Student: How does a nanobody grip a helical surface that mixes small alanines and a valine with long, charged side chains? The target is an HD domain-containing protein from Bacteroidota.

Target: MQLDDAGNFIIQRLKTELPGHLVYHNADHAKDVYDAAKHIAEAQGIAGEELTLLLTAAYYHDSGFLIKAEGHEEESCRIARETLPYYGYTRDEIAKICGMILATRLPQSPQNLLEEILADADLDNLGRDDFFIISERLFLESLYLGKAATKDEWNGQQINFMENHRYFTKSAINLRQAKKDANLGRIKVQV

Starting nanobody, numbered sequentially: EVQLVESGGGLVQAGGSLRLFCAASGFTVSSYLMAWLRQAPGKRREWVALIIKSGVTEYADSVKDRFTISRDNAKNTVSLQMNSLKPEDTAIYFCARVSSGEKPLWGQGTQVTVSS

Predicted complex (target, then binder):
């Protein structure tokens, strides 16, 4: 499995081929999820081939935005099946990667530890100090796409989303739950 | 009855200190996220400080290192120690309780005025 080569390939595609108005769902988000997945995985004792599968899935999980926003997880899996064989990934390895990618679809429904780690990594920012900076990017993207019209509408959507979200892994709960609760509280007192 | 009552506001010179209190009745403050907000004349209400169930605290950048939120579970109160006060801190200060799936509960506010 040639993680670095596969990662460089898909990151360069995201940088060069995505629409400019995707200021959240872009290459920077893919790298952010990669870093979060690595951190959570190491805290969970994941190493070797399992770590490589997880980090590949992190790189690819939003690649379906190259095709469409709705159903992008299935398109991400299609891109993974088409491209990962050229980087030395087997059919069974790609199936595990696609399982993890599909676990990021909302509402999240991971079925094993690697899927739980990627699901938690995809929403790591909810429990971080940079939450409001990143949330502002997603708000601007949502305005452009016509999914939100006002900050008040956006805040209501974020409250509902964060109240229905939970972290799955012990490591993500320990790392992120306290700050997620604080971030949610800050939104709720502004509405 | 569930209620929040703020007190301790007043007039203070720049560089001075004040301590605000928020008395809760009908619920236990340690079971909720508790927050202080403020509203200056002609401005929107803004977040100042919060304390979550676990006791972790957070502060707005404008008050960091000058203000301290704390709670007294025996008295069922939340307080805001305000040091090195500036004219820009002049506002009505509100206490809030935050809970999942519900709108925040607000107090009536207490006036803080910082003169130069």
């Amino acid at each position: 499995m040639q993680l670095d080569d596969a990662g460089n390939f898909i990151i360069q595609r995201l940088k060069t081929e995505l629409p400019g108005h995707l200021v959240y769902h872009n290459a920077d988000h893919a790298k952010d999820v990669y870093d979060a997945a690595k951190h959570i995985a190491e805290a969970q004792g994941i190493a070797g081939e399992e770590l490589t599968l997880l980090l590949t899935a992190a790189y690819y999980h939003d690649s379906g935005f190259l095709i469409k926003a709705e159903g992008h997880e299935e398109e991400s899996c299609r891109i993974a099946r088409e491209t990962l064989p050229y980087y030395g990934y087997t059919r069974d390895e790609i199936a595990k990667i696609c399982g993890m990618i599909l676990a990021t679809r909302l509402p999240q429904s991971p079925q094993n530890l690697l899927e739980e780690i990627l699901a938690d990594a995809d929403l790591d920012n909810l429990g971080r100090d940079d939450f409001f900076i990143i949330s502002e990017r997603l708000f601007l993207e949502s305005l452009y796409l016509g999914k939100a019209a006002t900050k008040d509408e956006w805040n209501g959507q974020q409250i509902n989303f964060m109240e229905n979200h939970r972290y799955f892994t012990k490591s993500a709960i320990n790392l992120r739950q306290a700050k997620k609760d604080a971030n949610l509280g800050r939104i709720k007192v502004q509405v | 009855e569930v209620q929040l009552v703020e007190s301790g506001g007043g007039l203070v010179q720049a560089g001075g200190s004040l301590r605000l209190f928020c008395a809760a009745s009908g619920f236990t403050v340690s079971s909720y996220l508790m927050a202080w907000l403020r509203q200056a004349p002609g401005k929107r209400r803004e977040w100042v400080a919060l304390i979550i169930k676990s006791g972790v605290t957070e502060y707005a950048d404008s008050v960091k290192d000058r203000f301290t939120i704390s709670r007294d579970n025996a008295k069922n109160t939340v307080s805001l120690q305000m040091n090195s006060l500036k004219p820009e801190d002049t506002a009505i200060y509100f206490c809030a309780r935050v809970s999942s799936g519900e709108k925040p509960l607000w107090g009536q506010g207490t006036q803080v005025t910082v003169s130069s």

Tutor: It must cover the nonpolar patches while accommodating the charges. Initially, the binder's CDR2 meets target A178, K179, A182 and R186, its CDR3 meets E163 and K188, and its framework meets R186 and V189. All structures and outcomes here are predictions from modeled complexes, not measurements.

Student: Where does the variant with E58F and S99N land relative to the start?

Tutor: Above it in predicted binding, so it becomes the current lead. In CDR2, E58 gives up a salt bridge with target K179, but F58 lies across A178, K179 and A182. In CDR3, N99 keeps the backbone hydrogen bond with K188, and V98 gains contact with G185. Broader nonpolar coverage plausibly helps, though neither mutation is isolated.

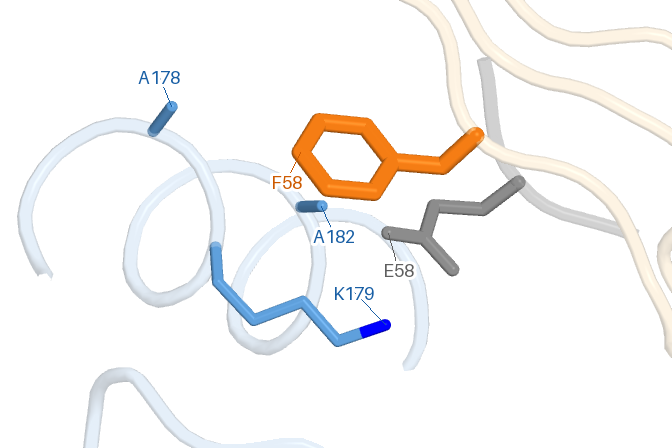
E58F beside target A178, K179 and A182, with the old side chain gray, the new orange and target residues blue. Only one of the repeated predictions is pictured each time, with dashes for its possible hydrogen bonds; some don't hold up in repeat predictions, and the text doesn't count them.

Student: True or false: L33T with F58D would boost affinity.

Tutor: False; predicted affinity falls. D58 restores the K179 salt bridge but abandons the alanines, suggesting that covering them matters more. In CDR1, L33 only grazes D181, A182 and G185, and T33 just G185. Framework contact with V189 also shifts, lost by W106 and gained by W47.

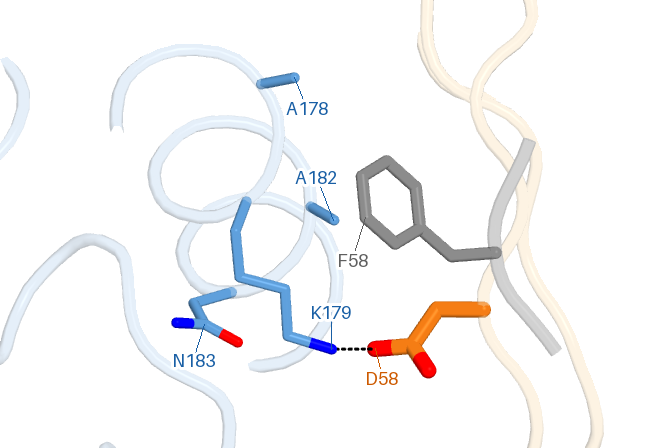
F58D with target A178, K179, A182 and N183.

Student: Is binding better after L50V and I52K, or not?

Tutor: Not. It is predicted to be far worse, with no reliable docking. In the current lead, these CDR2 residues cover target A178, A182 and R186. Valine shortens the reach, and lysine brings charge to a nonpolar patch; either could be responsible.

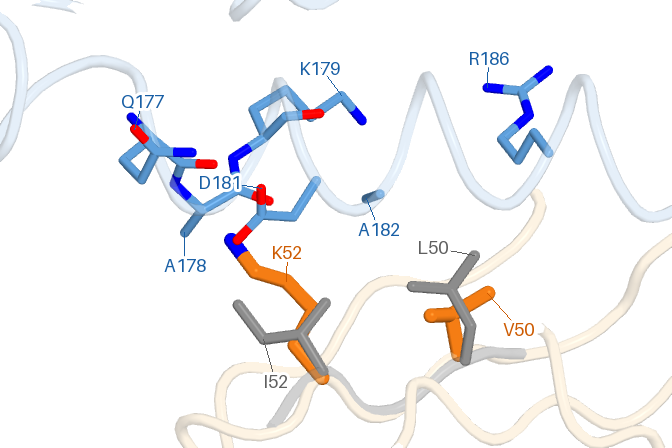
L50V and I52K laid onto the earlier pose, near target A178, A182 and R186.

Student: Will the target be bound less tightly after F58L and S100G?

Tutor: Yes, much less tightly in the prediction, and the binder's placement is uncertain. Leucine lacks F58's broad ring, while glycine removes the side chain with which CDR3's S100 hydrogen-bonds to target E163 and may make the loop floppier.

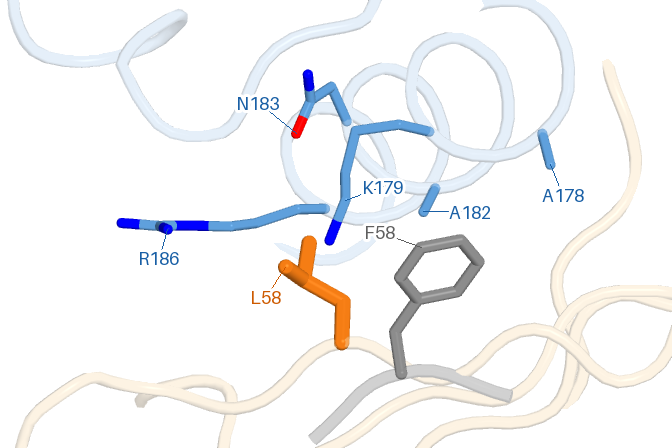
F58L with target A178, K179 and A182.

Student: What would you anticipate from I52T with V56D?

Tutor: A predicted decline. I52 sits firmly against target A178 and A182, whereas the smaller, polar T52 only brushes them and D181. Nearby, D56 reaches A178, where V56 has no stable contact, but a carboxylate is probably a poor partner for a methyl group.

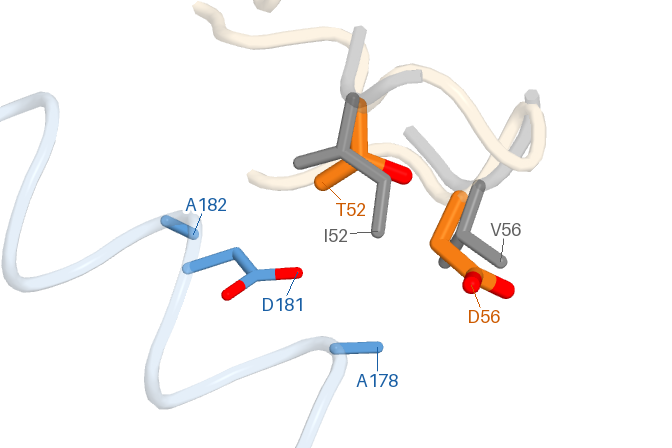
I52T and V56D with target A178, D181 and A182.

Student: Would you expect I52W and F58W to loosen the hold?

Tutor: Yes, the modeled hold loosens greatly, and no convincing arrangement emerges. Both original residues touch target A178 and A182, so two tryptophans may crowd that patch.

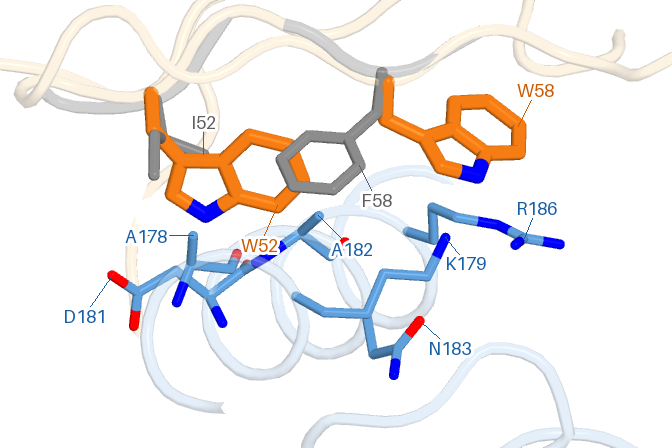
I52W and F58W laid onto the earlier pose, near target A178, K179 and A182.

Student: Where does V56S with F58K land relative to the current lead?

Tutor: Far below it in predicted binding, without a dependable complex. V56 has no lasting contact to lose, so suspicion falls on replacing the ring with a positive charge beside target K179.

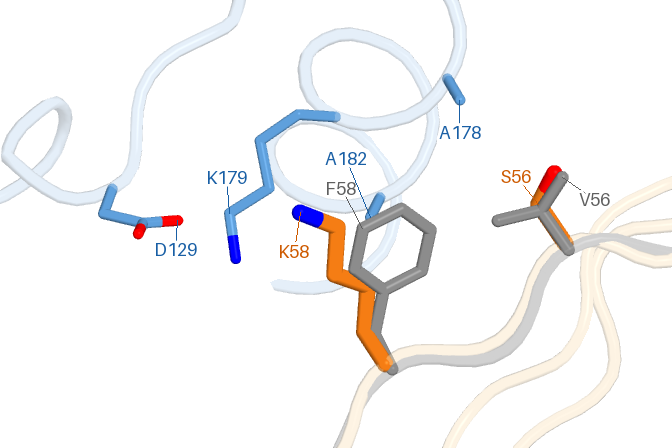
V56S and F58K laid onto the earlier pose, near target A178, K179 and A182.

Student: True or false: V98P with G101P would raise affinity.

Tutor: False; computed affinity drops sharply, and the binding mode is unresolved. In the current lead, V98 touches target G185 and K188, and G101 forms a backbone hydrogen bond with E163. Prolines restrict the backbone and lack its amide hydrogen, so they may distort CDR3.

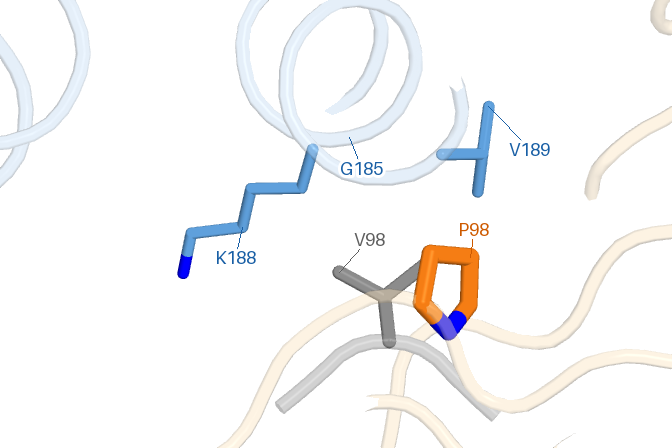
V98P laid onto the earlier pose, near target G185, K188 and V189.

Student: Does S100L improve binding, or not?

Tutor: It does in the prediction, and this variant becomes the current lead. Leucine trades serine's hydrogen bond to target E163 for packing against that residue. Binder E102 gains a backbone hydrogen bond with K188, while V98 loses G185. The longer side chain may seat the loop better.

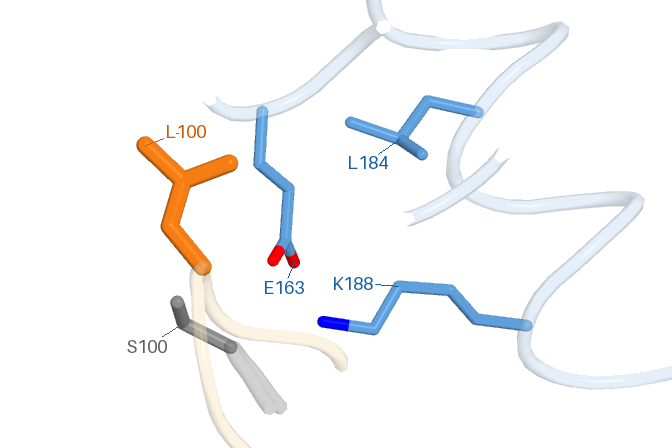
S100L with target E163, L184 and K188.

Student: Will the target be held less tightly after P104L?

Tutor: Yes, far less tightly by prediction, with no trustworthy placement. P104 rests against target K188 and V189. Leucine is also nonpolar, so the proline's compact shape or its bracing of CDR3 probably matters.

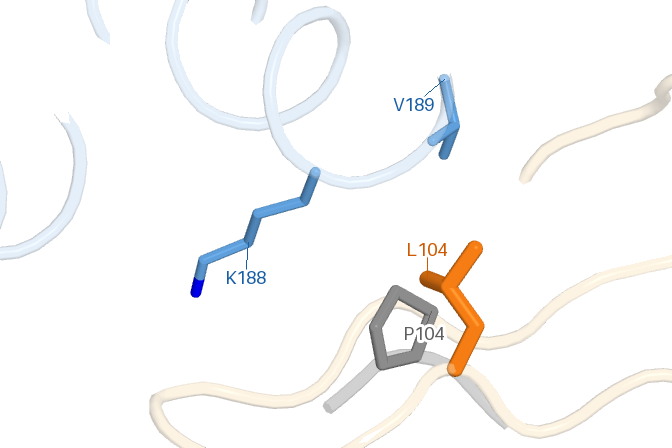
P104L with target K188 and V189.

Student: What outcome would you anticipate for F58K with V98I?

Tutor: A steep predicted decline, leaving the docking uncertain. Lysine again replaces the ring beside target K179, and isoleucine adds bulk where V98 meets K188. Both F58K variants fare badly, which implicates lysine without clearing isoleucine.

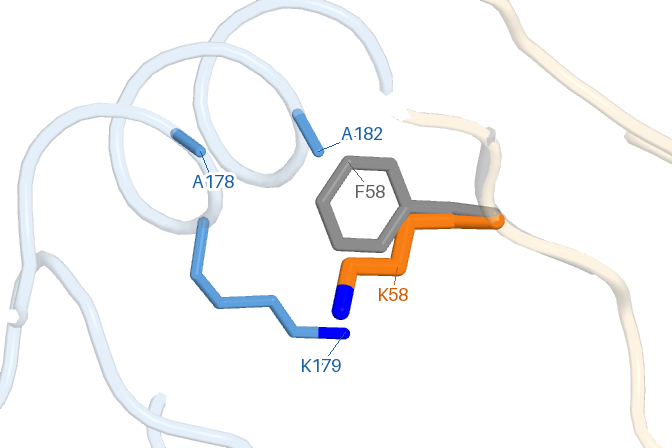
F58K laid onto the earlier pose, near target A178, K179 and A182.

Student: Would F58Y and N99F loosen the binder's grip?

Tutor: Yes, the predicted grip is much weaker, and no clear pose results. Tyrosine adds a hydroxyl near the target's alanines, while F99 puts a large ring where N99 makes its backbone bond with K188. The contacts cannot apportion the blame.

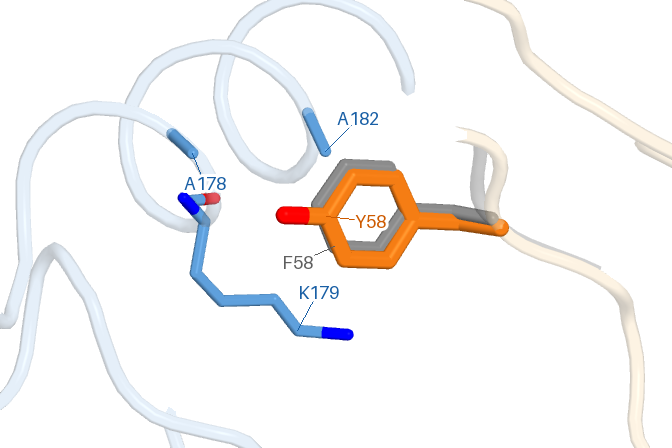
F58Y with target A178, K179 and A182.

Student: Where does F58V with G101V land?

Tutor: Far below the current lead in predicted binding, with its position on the target in doubt. V58 is probably too short to span A178, K179 and A182, and V101 may resist the backbone shape that lets glycine bond with E163.

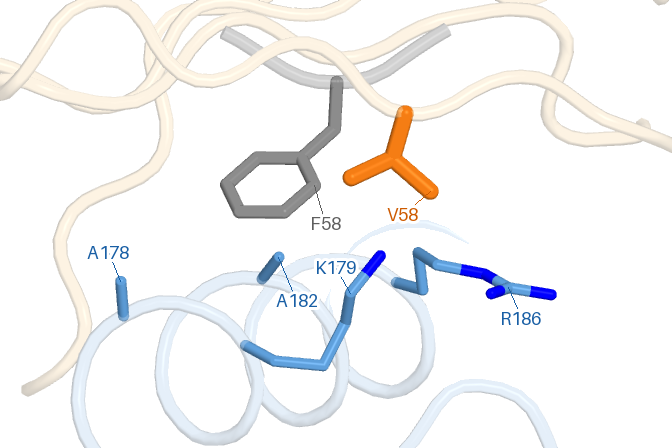
F58V with target A178, K179, A182 and R186.

Student: True or false: S54A with L100K would boost affinity.

Tutor: True, predicted affinity rises, making this the current lead. K100 still lies against target E163 and adds a hydrogen bond to its backbone. Position 54 in CDR2 makes no consistent contact before or after, so lysine is the likelier contributor, although the mutations come together.

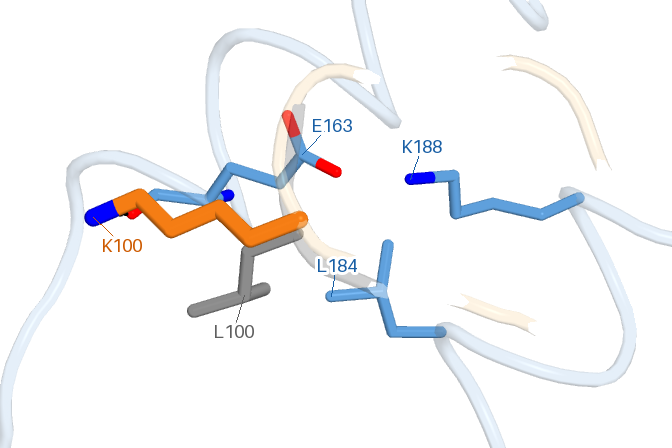
L100K with target E163, L184 and K188.

Student: Is binding better after I52S and F58Y?

Tutor: No, it is predicted to be far worse. S52 loses isoleucine's contacts with target A178, D181 and A182. Y58 retains K179 and A182 but loses A178, so uncovering that alanine may be part of the cost.

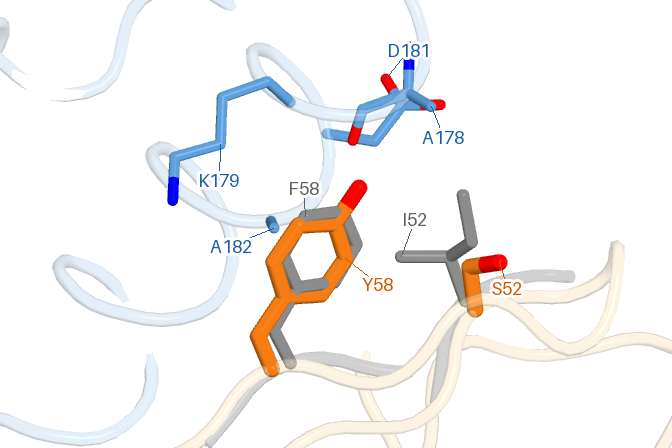
I52S and F58Y with target A178, K179, D181 and A182.

Student: Which design is best overall, and what does this target want?

Tutor: The one carrying S54A, E58F, S99N and S100K, the last reached by way of leucine. Its predicted binding is far better than the start's, and its interface is confidently modeled.

Final design: EVQLVESGGGLVQAGGSLRLFCAASGFTVSSYLMAWLRQAPGKRREWVALIIKAGVTFYADSVKDRFTISRDNAKNTVSLQMNSLKPEDTAIYFCARVNKGEKPLWGQGTQVTVSS

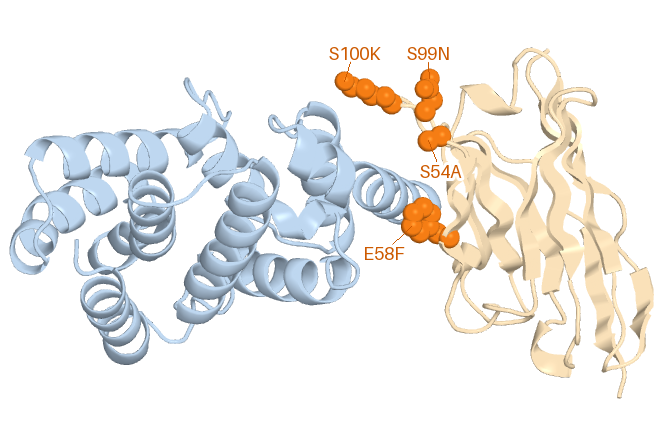
The whole final complex, target pale blue and binder pale orange, with side chains that differ from the start as orange spheres.

Tutor: The predictions favor nonpolar coverage of the target helix around A178 and A182, supplied by binder L50, I52 and F58. In CDR3, they favor a long side chain at 100 against target E163, with lysine in the best design, and backbone hydrogen bonds from N99, G101 and E102 to K188 or E163. Compact V98 and P104 meet K188, while framework L37, W47 and W106 cover V189 and R186.

They argue against leucine at 104. With less certainty, because those mutations come in pairs, they also disfavor charged, smaller or bulkier replacements at 52 and 58, tyrosine at 58, and proline or valine in place of G101.